The target is a bacterial type II toxin-antitoxin system death-on-curing family toxin.

Target sequence: MPYQQQTWQWVLPAIVLAIHDEQLAEHGGGSGVRDAGLLESALARPQQLAHYGEPPPDVYALAAAYGYGLARNHPFIDGNKRTAFVVMLLFLYLNGYCIDASDTDKVMTMLKVAAGQIDETTLANWLREHAVSRHAVHEPKAQYASRPSKKTNERKV

Starting minibinder: MKKKEKRLERIVKKMRKIEDPKTVKRFLKLYKRFAGDEEKRRQVEALMLLYLAIEGVKKKELKALD

In silico complex, binder last:
């Protein structure tokens, strides 16, 4: 049987907090966690879904759980939607995907999630429909002399 | 160590072309803060690369999300 992706790359809680700090530094707003329990719940849900979900979730369902959970649980004083957006995209990125949609479409989709107009499943479907391989976007093959690895030299690994 | 420094330098060079110097400084401070934690540092690098990919969304339209 083909191996399913059982070893997802989860966004670490320290990185979620760093993203939140960065969103506040860039765009303003009050700092702080409003509800630590709701933050913990939002961050646990993707892993709970991977562990117990039926049918087993794909990467897009897991990304949507991050985005939906953070935007709807509202665990921070400010910057919840922005943090949810970036965390969701970082999860996809860590697991090999980017979203190929206009910047306006990405933002409008997240606004609808926050407003309760799009549910978690609809968000997952949207991500699935617009995902592209990260490697196809970031590292065109045309010009590198060293071929097999993203590292500077694979022999030194 | 030296391989990671070269990768970070390439990312920083790209970011400096399009990002506010204060933003780049914040990411470098964050990377230094996670010294000794390879997984956190890898995720900081991924976040920096993501920022390059979403630069247009970041400037105006992320503000609209709050």
């Amino acid at each position: 049987m083909p191996y399913q992706q059982q070893t997802w790359q989860w966004v670490l809680p320290a990185i979620v907090l760093a993203i939140h700090d960065e969103q506040l530094a860039e765009h303003g707003g009050g700092s702080g966690v409003r509800d630590a329990g709701l933050l913990e719940s939002a961050l646990a849900r993707p892993q709970q879904l991977a562990h117990y979900g039926e049918p087993p979730p794909d990467v897009y369902a897991l990304a949507a759980a991050y985005g939906y959970g953070l935007a709807r649980n509202h665990p921070f004083i400010d910057g919840n939607k922005r943090t949810a957006f970036v965390v969701m995209l970082l999860f996809l990125y860590l697991n090999g995907y980017c979203i190929d949609a206009s910047d306006t479409d990405k933002v409008m989709t997240m606004l609808k999630v926050a407003a309760g107009q799009i549910d978690e499943t609809t968000l997952a479907n949207w991500l699935r429909e617009h995902a592209v391989s990260r490697h196809a976007v970031h590292e065109p093959k045309a010009q590198y002399a060293s071929r097999p690895s993203k590292k500077t030299n694979e022999r030194k690994v | 160590m030296k391989k990671k420094e070269k990768r970070l330098e390439r990312i920083v060079k790209k970011m400096r072309k399009i990002e506010d110097p204060k933003t780049v400084k914040r990411f470098l401070k964050l990377y230094k803060r996670f010294a000794g934690d390879e997984e956190k540092r890898r995720q900081v690098e991924a976040l920096m690369l993501l920022y390059l990919a979403i630069e247009g969304v970041k400037k105006k339209e992320l503000k609209a999300l709050d």

However plausible they look, all the structures and binding effects here are computed, not measured.

## Trial 1: Positions 58 and 61

What happens when the binder's fourth helix takes the replacements K58M and E61I? Computed binding goes up, and both are carried forward.

Binder E61 sat near the target's D103, one negative charge against another. I61 removes that repulsion, keeps the contact with target V107 and adds F85. M58 gives up a backbone hydrogen bond to target H27 and only grazes F85 and V86. Nonpolar side chains probably suit this hydrophobic patch, though the credit cannot be divided between them.

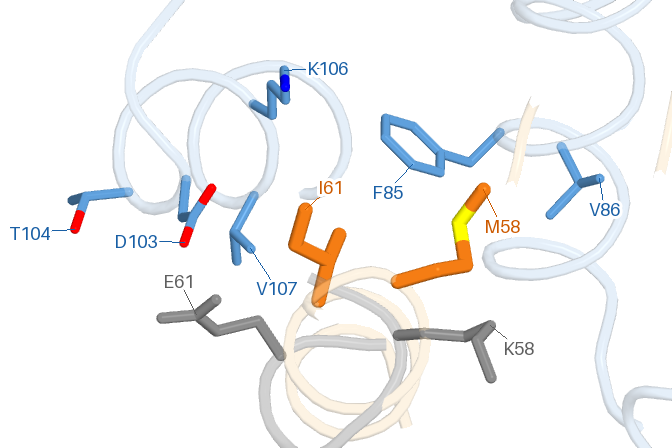
E61I and K58M near target F85, V86, D103 and V107, with old side chains gray, new ones orange and target residues blue. Only one of the repeated predictions is pictured each time, with dashes for its possible hydrogen bonds; the text goes by what most predictions agree on, which may be fewer bonds.

## Trial 2: Positions 49 and 50

How do L49F and L50W fare in the binder's third helix? The pair is predicted to be very damaging, and is dropped.

F49 still meets target Y93, but side-on contact with H138 replaces a backbone hydrogen bond to it. W50 keeps target L89 and reaches V86 and Y93, while losing L90. The rigid rings may fit less well than leucine, although the contacts alone do not explain so large a fall.

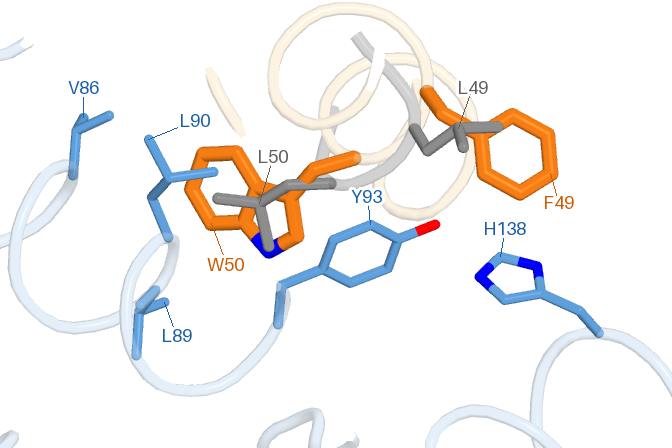
L50W and L49F beside target V86, L89, L90, Y93 and H138.

## Trial 3: Positions 23 and 26

What about T23I and R26Q, in the second helix? They are predicted to be harmless but no help, so the best design so far stands.

Binder T23 hydrogen-bonded to target E26, and binder R26 formed salt bridges with target E22 and E26. I23 and Q26 hardly reach this acidic patch. Since losing those bonds costs nothing evident, they may contribute little overall.

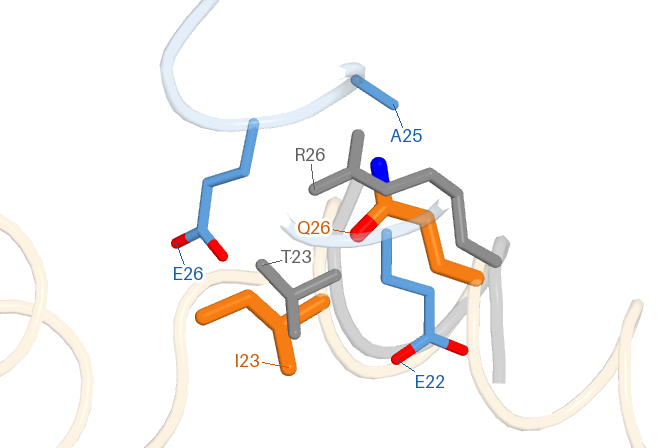
R26Q and T23I facing target E22, A25 and E26.

## Trial 4: Positions 50 and 63

Suppose the binder takes L50Y and K63V: which way does it move? It ranks lower, and neither replacement is kept.

Position 63 only brushes target H27, whether lysine or valine. Y50 holds target L89 and reaches Y93 and C98 but, like W50, loses L90. That shared loss suggests leucine fits here better than an aromatic ring, though neither ring is tested alone.

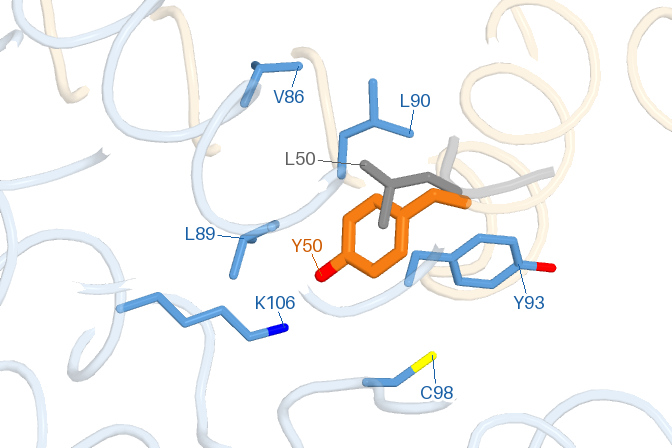
L50Y among target L89, L90, Y93 and C98.

## Trial 5: Positions 54 and 62

What follows from I54M together with L62T? This design is predicted to bind better, and becomes the best design so far.

Binder I54 scarcely reached target L89, whereas the longer, flexible M54 rests against both L89 and F85. Binder L62 lay against target H27, R82 and V86. T62 leaves V86, stays with R82 and hydrogen-bonds to Q23 and H27. Nearby, binder Y51 gains a hydrogen bond to target Q23, and M58 settles against V86. Either replacement could supply the gain, since methionine suits the hydrophobic patch and a hydroxyl suits its polar neighbours.

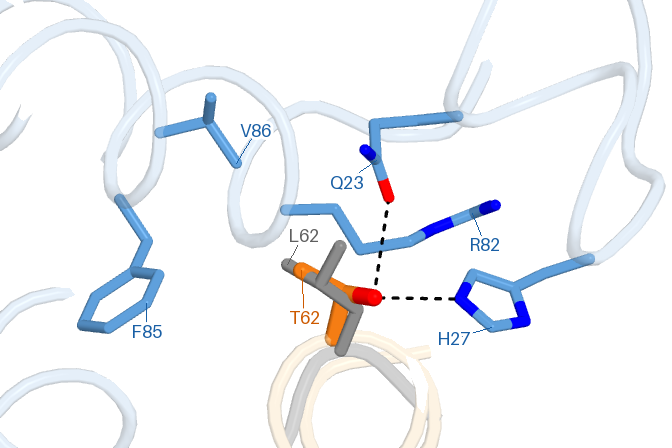
L62T beside target Q23, H27, R82 and V86.

## Trial 6: Positions 53 and 66

Do A53L and D66S change the picture? The ranking stays about level, and they are left behind.

L53 makes contacts with target C98 and V137, which alanine only skimmed, but binder M54 loses target F85. At the binder's tip, S66 trades a salt bridge with target R82 for a hydrogen bond. These gains and losses may be small, or may cancel.

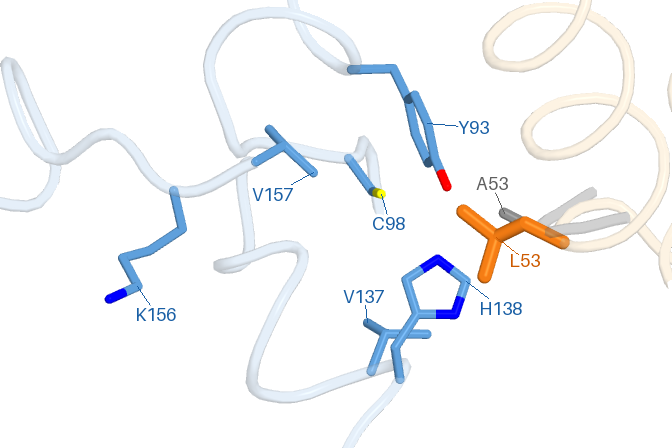
A53L near target Y93, C98, V137 and H138.

## Trial 7: Positions 53 and 57

And if A53L is paired with V57S? Computed binding is essentially unchanged, so neither is adopted.

L53 again reaches target C98 and V137. S57 hydrogen-bonds to target D103, which valine hardly met. New contacts need not improve the prediction, perhaps because polar groups give up bonds to water in making them.

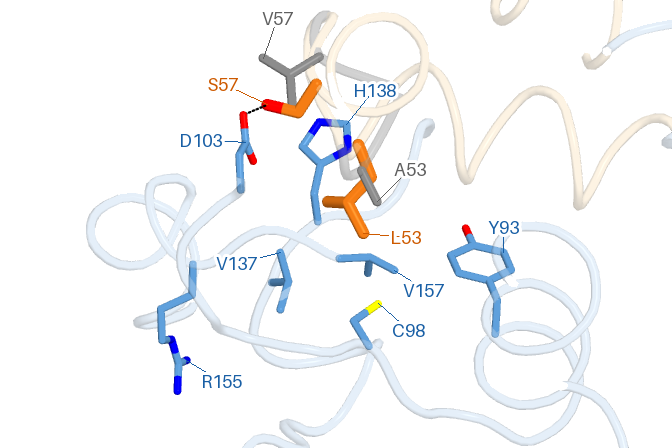
A53L and V57S with target C98, D103 and V137.

## Trial 8: Positions 49 and 66

What do L49E and D66S do together? They are predicted to be tolerated, without earning a place.

E49 lies against target Y93 as leucine did, and adds a hydrogen bond to it. Tyrosine offers both a ring and a hydroxyl, which may let it accept either partner. S66 again hydrogen-bonds to target R82 in place of the salt bridge.

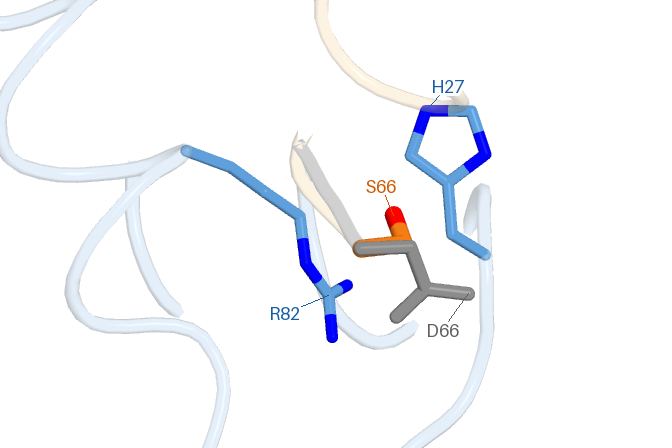
D66S near target H27 and R82.

## Trial 9: Positions 23 and 60

How does the binder respond to T23V and K60R? It ranks about the same, and the best design so far is retained.

V23 lacks threonine's hydroxyl and loses the hydrogen bond to target E26. R60 forms a salt bridge with target D103, which lysine scarcely approached. One polar link may simply offset the other, or both may be minor.

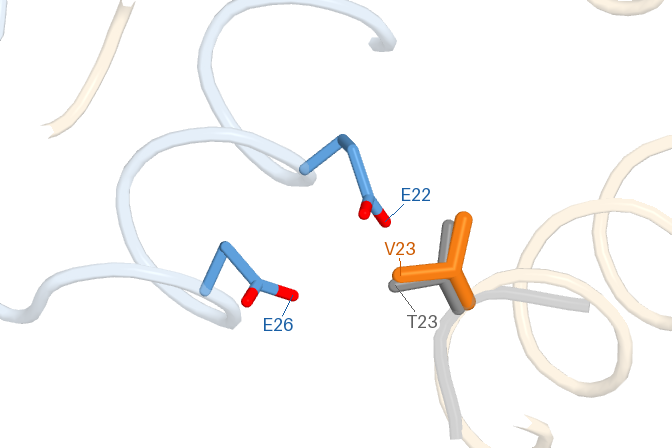
T23V opposite target E22 and E26.

## Trial 10: Positions 23 and 66

What if T23V comes with D66S instead? The pair is predicted to be harmless, with no gain to carry forward.

The hydrogen bond to target E26 disappears, and the salt bridge to target R82 becomes a hydrogen bond. With no new salt bridge to compensate, the level result suggests that neither original link is essential.

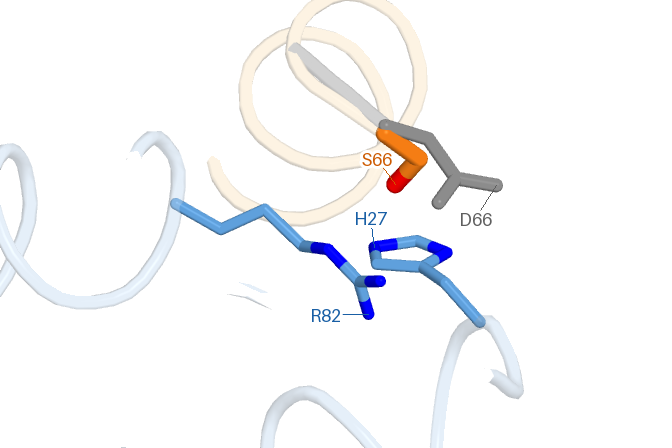
D66S with target R82 and H27.

## Trial 11: Positions 49 and 60

Where does combining L49E and K60R lead? Computed binding holds steady, and both are set aside.

E49 adds its hydrogen bond to target Y93, and R60 its salt bridge to target D103. Even together they bring no evident benefit, possibly because water competes well for these charged side chains.

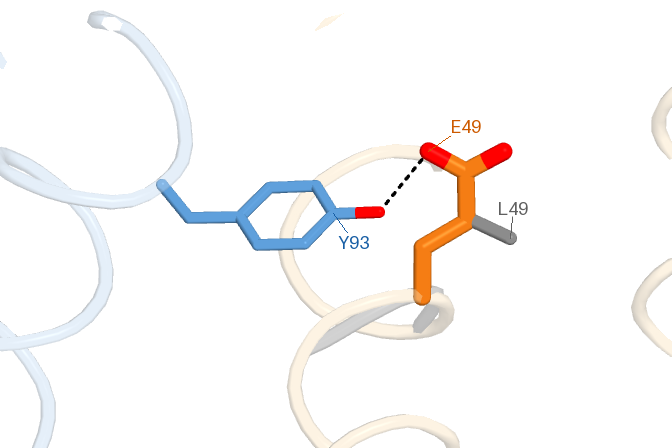
L49E against target Y93.

## Trial 12: Positions 42 and 49

What is the effect of R42A alongside L49E? The predicted effect is neutral, so the best design so far stays.

Binder R42 hydrogen-bonded to target Q9, while the short A42 has no lasting contact with the target. E49 bonds to target Y93 as before. As L49E has made little difference in other pairings, the link to Q9 looks dispensable.

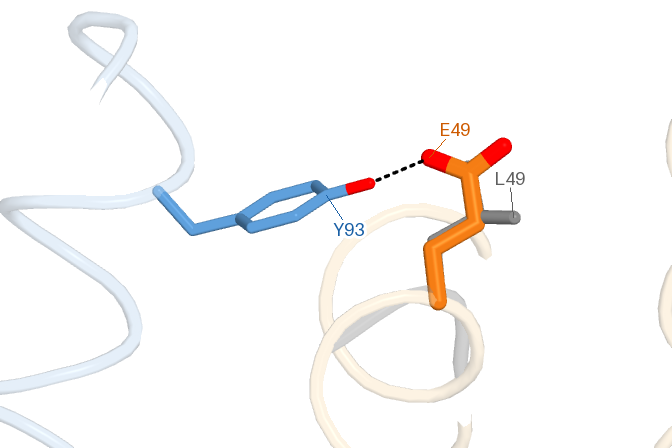
L49E next to target Y93.

## Trial 13: Positions 43 and 47

How do Q43L and L47I play out in the third helix? They are predicted to be tolerated but no better, and are not kept.

L43 cannot make glutamine's hydrogen bonds to the backbone of target W10 and L12, yet it still nestles against L12, I15 and L94. I47 touches target I19 and L90, just as leucine did. Covering this nonpolar surface may matter more than the hydrogen bonds.

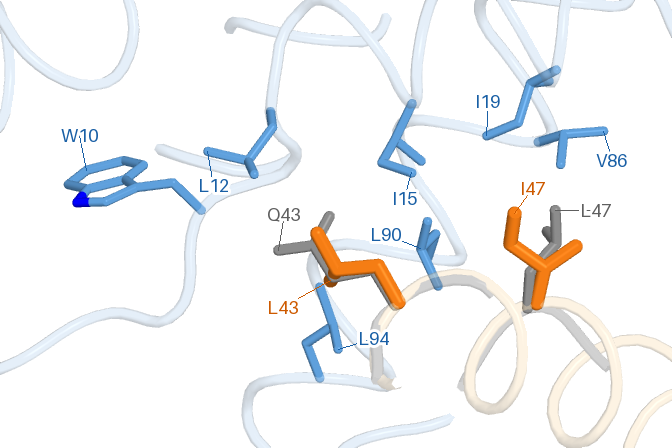
Q43L and L47I among target W10, L12, I15, I19, L90 and L94.

## Trial 14: Positions 40 and 43

What comes of K40N and Q43E? The ranking hardly moves, and the best design so far remains.

N40 keeps target L12 and exchanges A14 for I15. E43 loses the backbone hydrogen bond to target W10, keeps the one to L12, adds contact with V11 and still covers L12, I15 and L94. Glutamine, leucine and glutamate all preserve that coverage, which may explain their similar results.

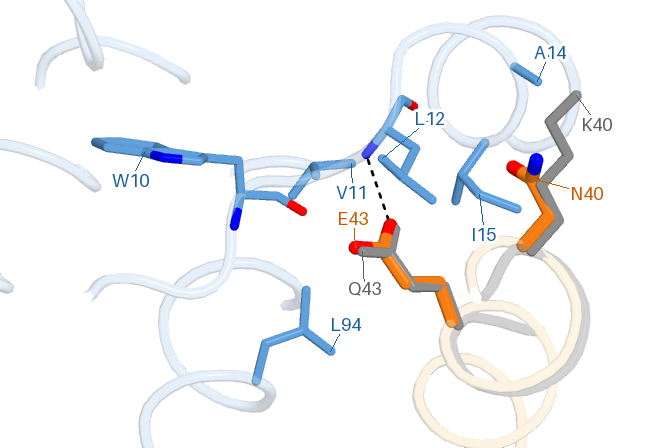
Q43E and K40N near target W10, V11, L12, A14, I15 and L94.

## Trial 15: Positions 53 and 62

What happens when A53L accompanies T62Y? Computed binding goes down, and the pair is dropped.

L53 makes its usual contacts with target C98 and V137. Y62 stays against target R82 and hydrogen-bonds to the backbone of H27, but loses threonine's hold on Q23. Binder L50 also loses target Y93, and M54 loses F85. Because A53L was tolerated in other pairings, tyrosine is the likelier cause, perhaps being too bulky for this spot.

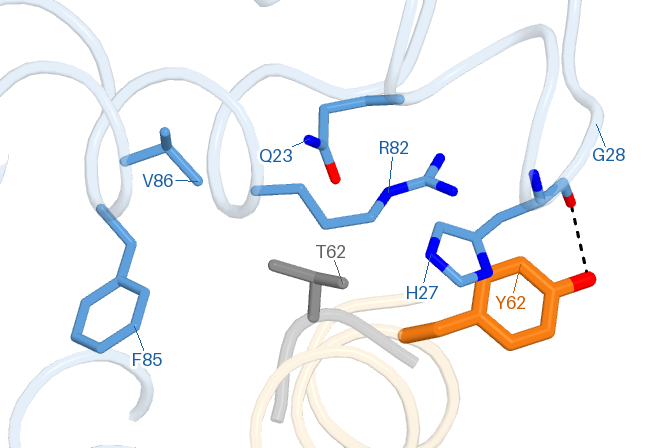
T62Y beside target Q23, H27, R82 and F85.

## Trial 16: Positions 57 and 66

What do the two serines of V57S and D66S bring? Predicted binding stays about where it was, and neither is taken up.

S57 gains a hydrogen bond to target D103, and S66 turns the salt bridge with target R82 into a hydrogen bond. As in their earlier pairings, these polar adjustments seem to count for little.

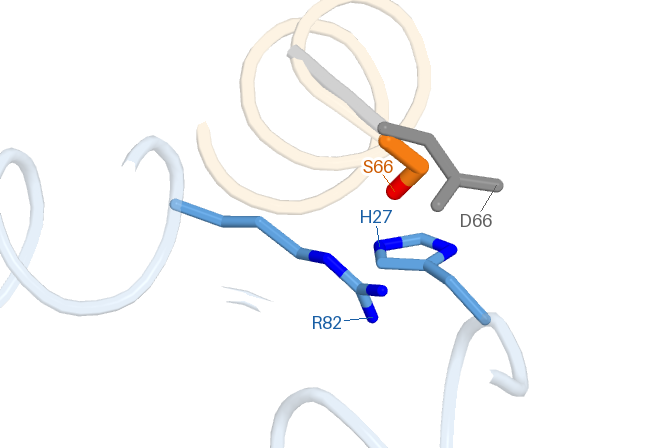
D66S alongside target H27 and R82.

## What this target wants

The best design overall carries I54M, K58M, E61I and L62T. It ranks higher than the start, and its interface is predicted with confidence.

Final sequence: MKKKEKRLERIVKKMRKIEDPKTVKRFLKLYKRFAGDEEKRRQVEALMLLYLAMEGVMKKITKALD

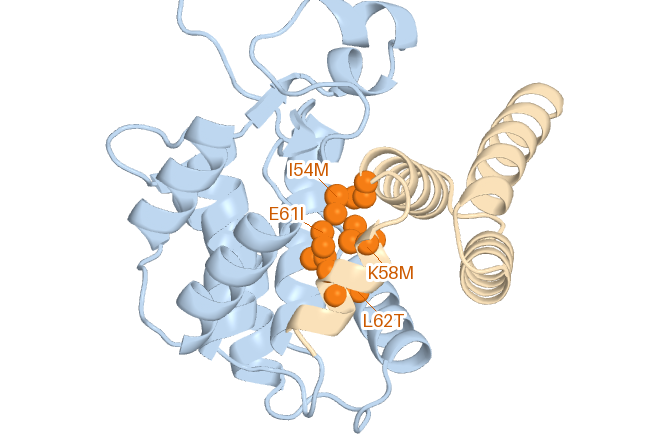
The final complex, with the target pale blue, the binder pale orange and the side chains that differ from the start as orange spheres.

The predictions favor nonpolar side chains over the target's F85, V86, L89 and V107, supplied by binder M54, M58 and I61, together with the untested L65. Beside them, they favor a small hydrogen-bonding residue at binder position 62, reaching target Q23 and H27. The improvements came in pairs, so each individual preference is an inference.

Along the binder's third helix, the predictions favor leucine at 50, against target L89 and L90, and accept leucine or isoleucine at 47. Position 43 accepts polar or nonpolar side chains that cover target L12, I15 and L94. The tested changes to polar links at binder positions 23, 26, 42, 57, 60 and 66 make little predicted difference, as do L49E and A53L.

What the predictions suggest avoiding is an acidic residue at binder position 61, next to target D103, and bulky aromatic rings at binder positions 50 and 62, and possibly 49.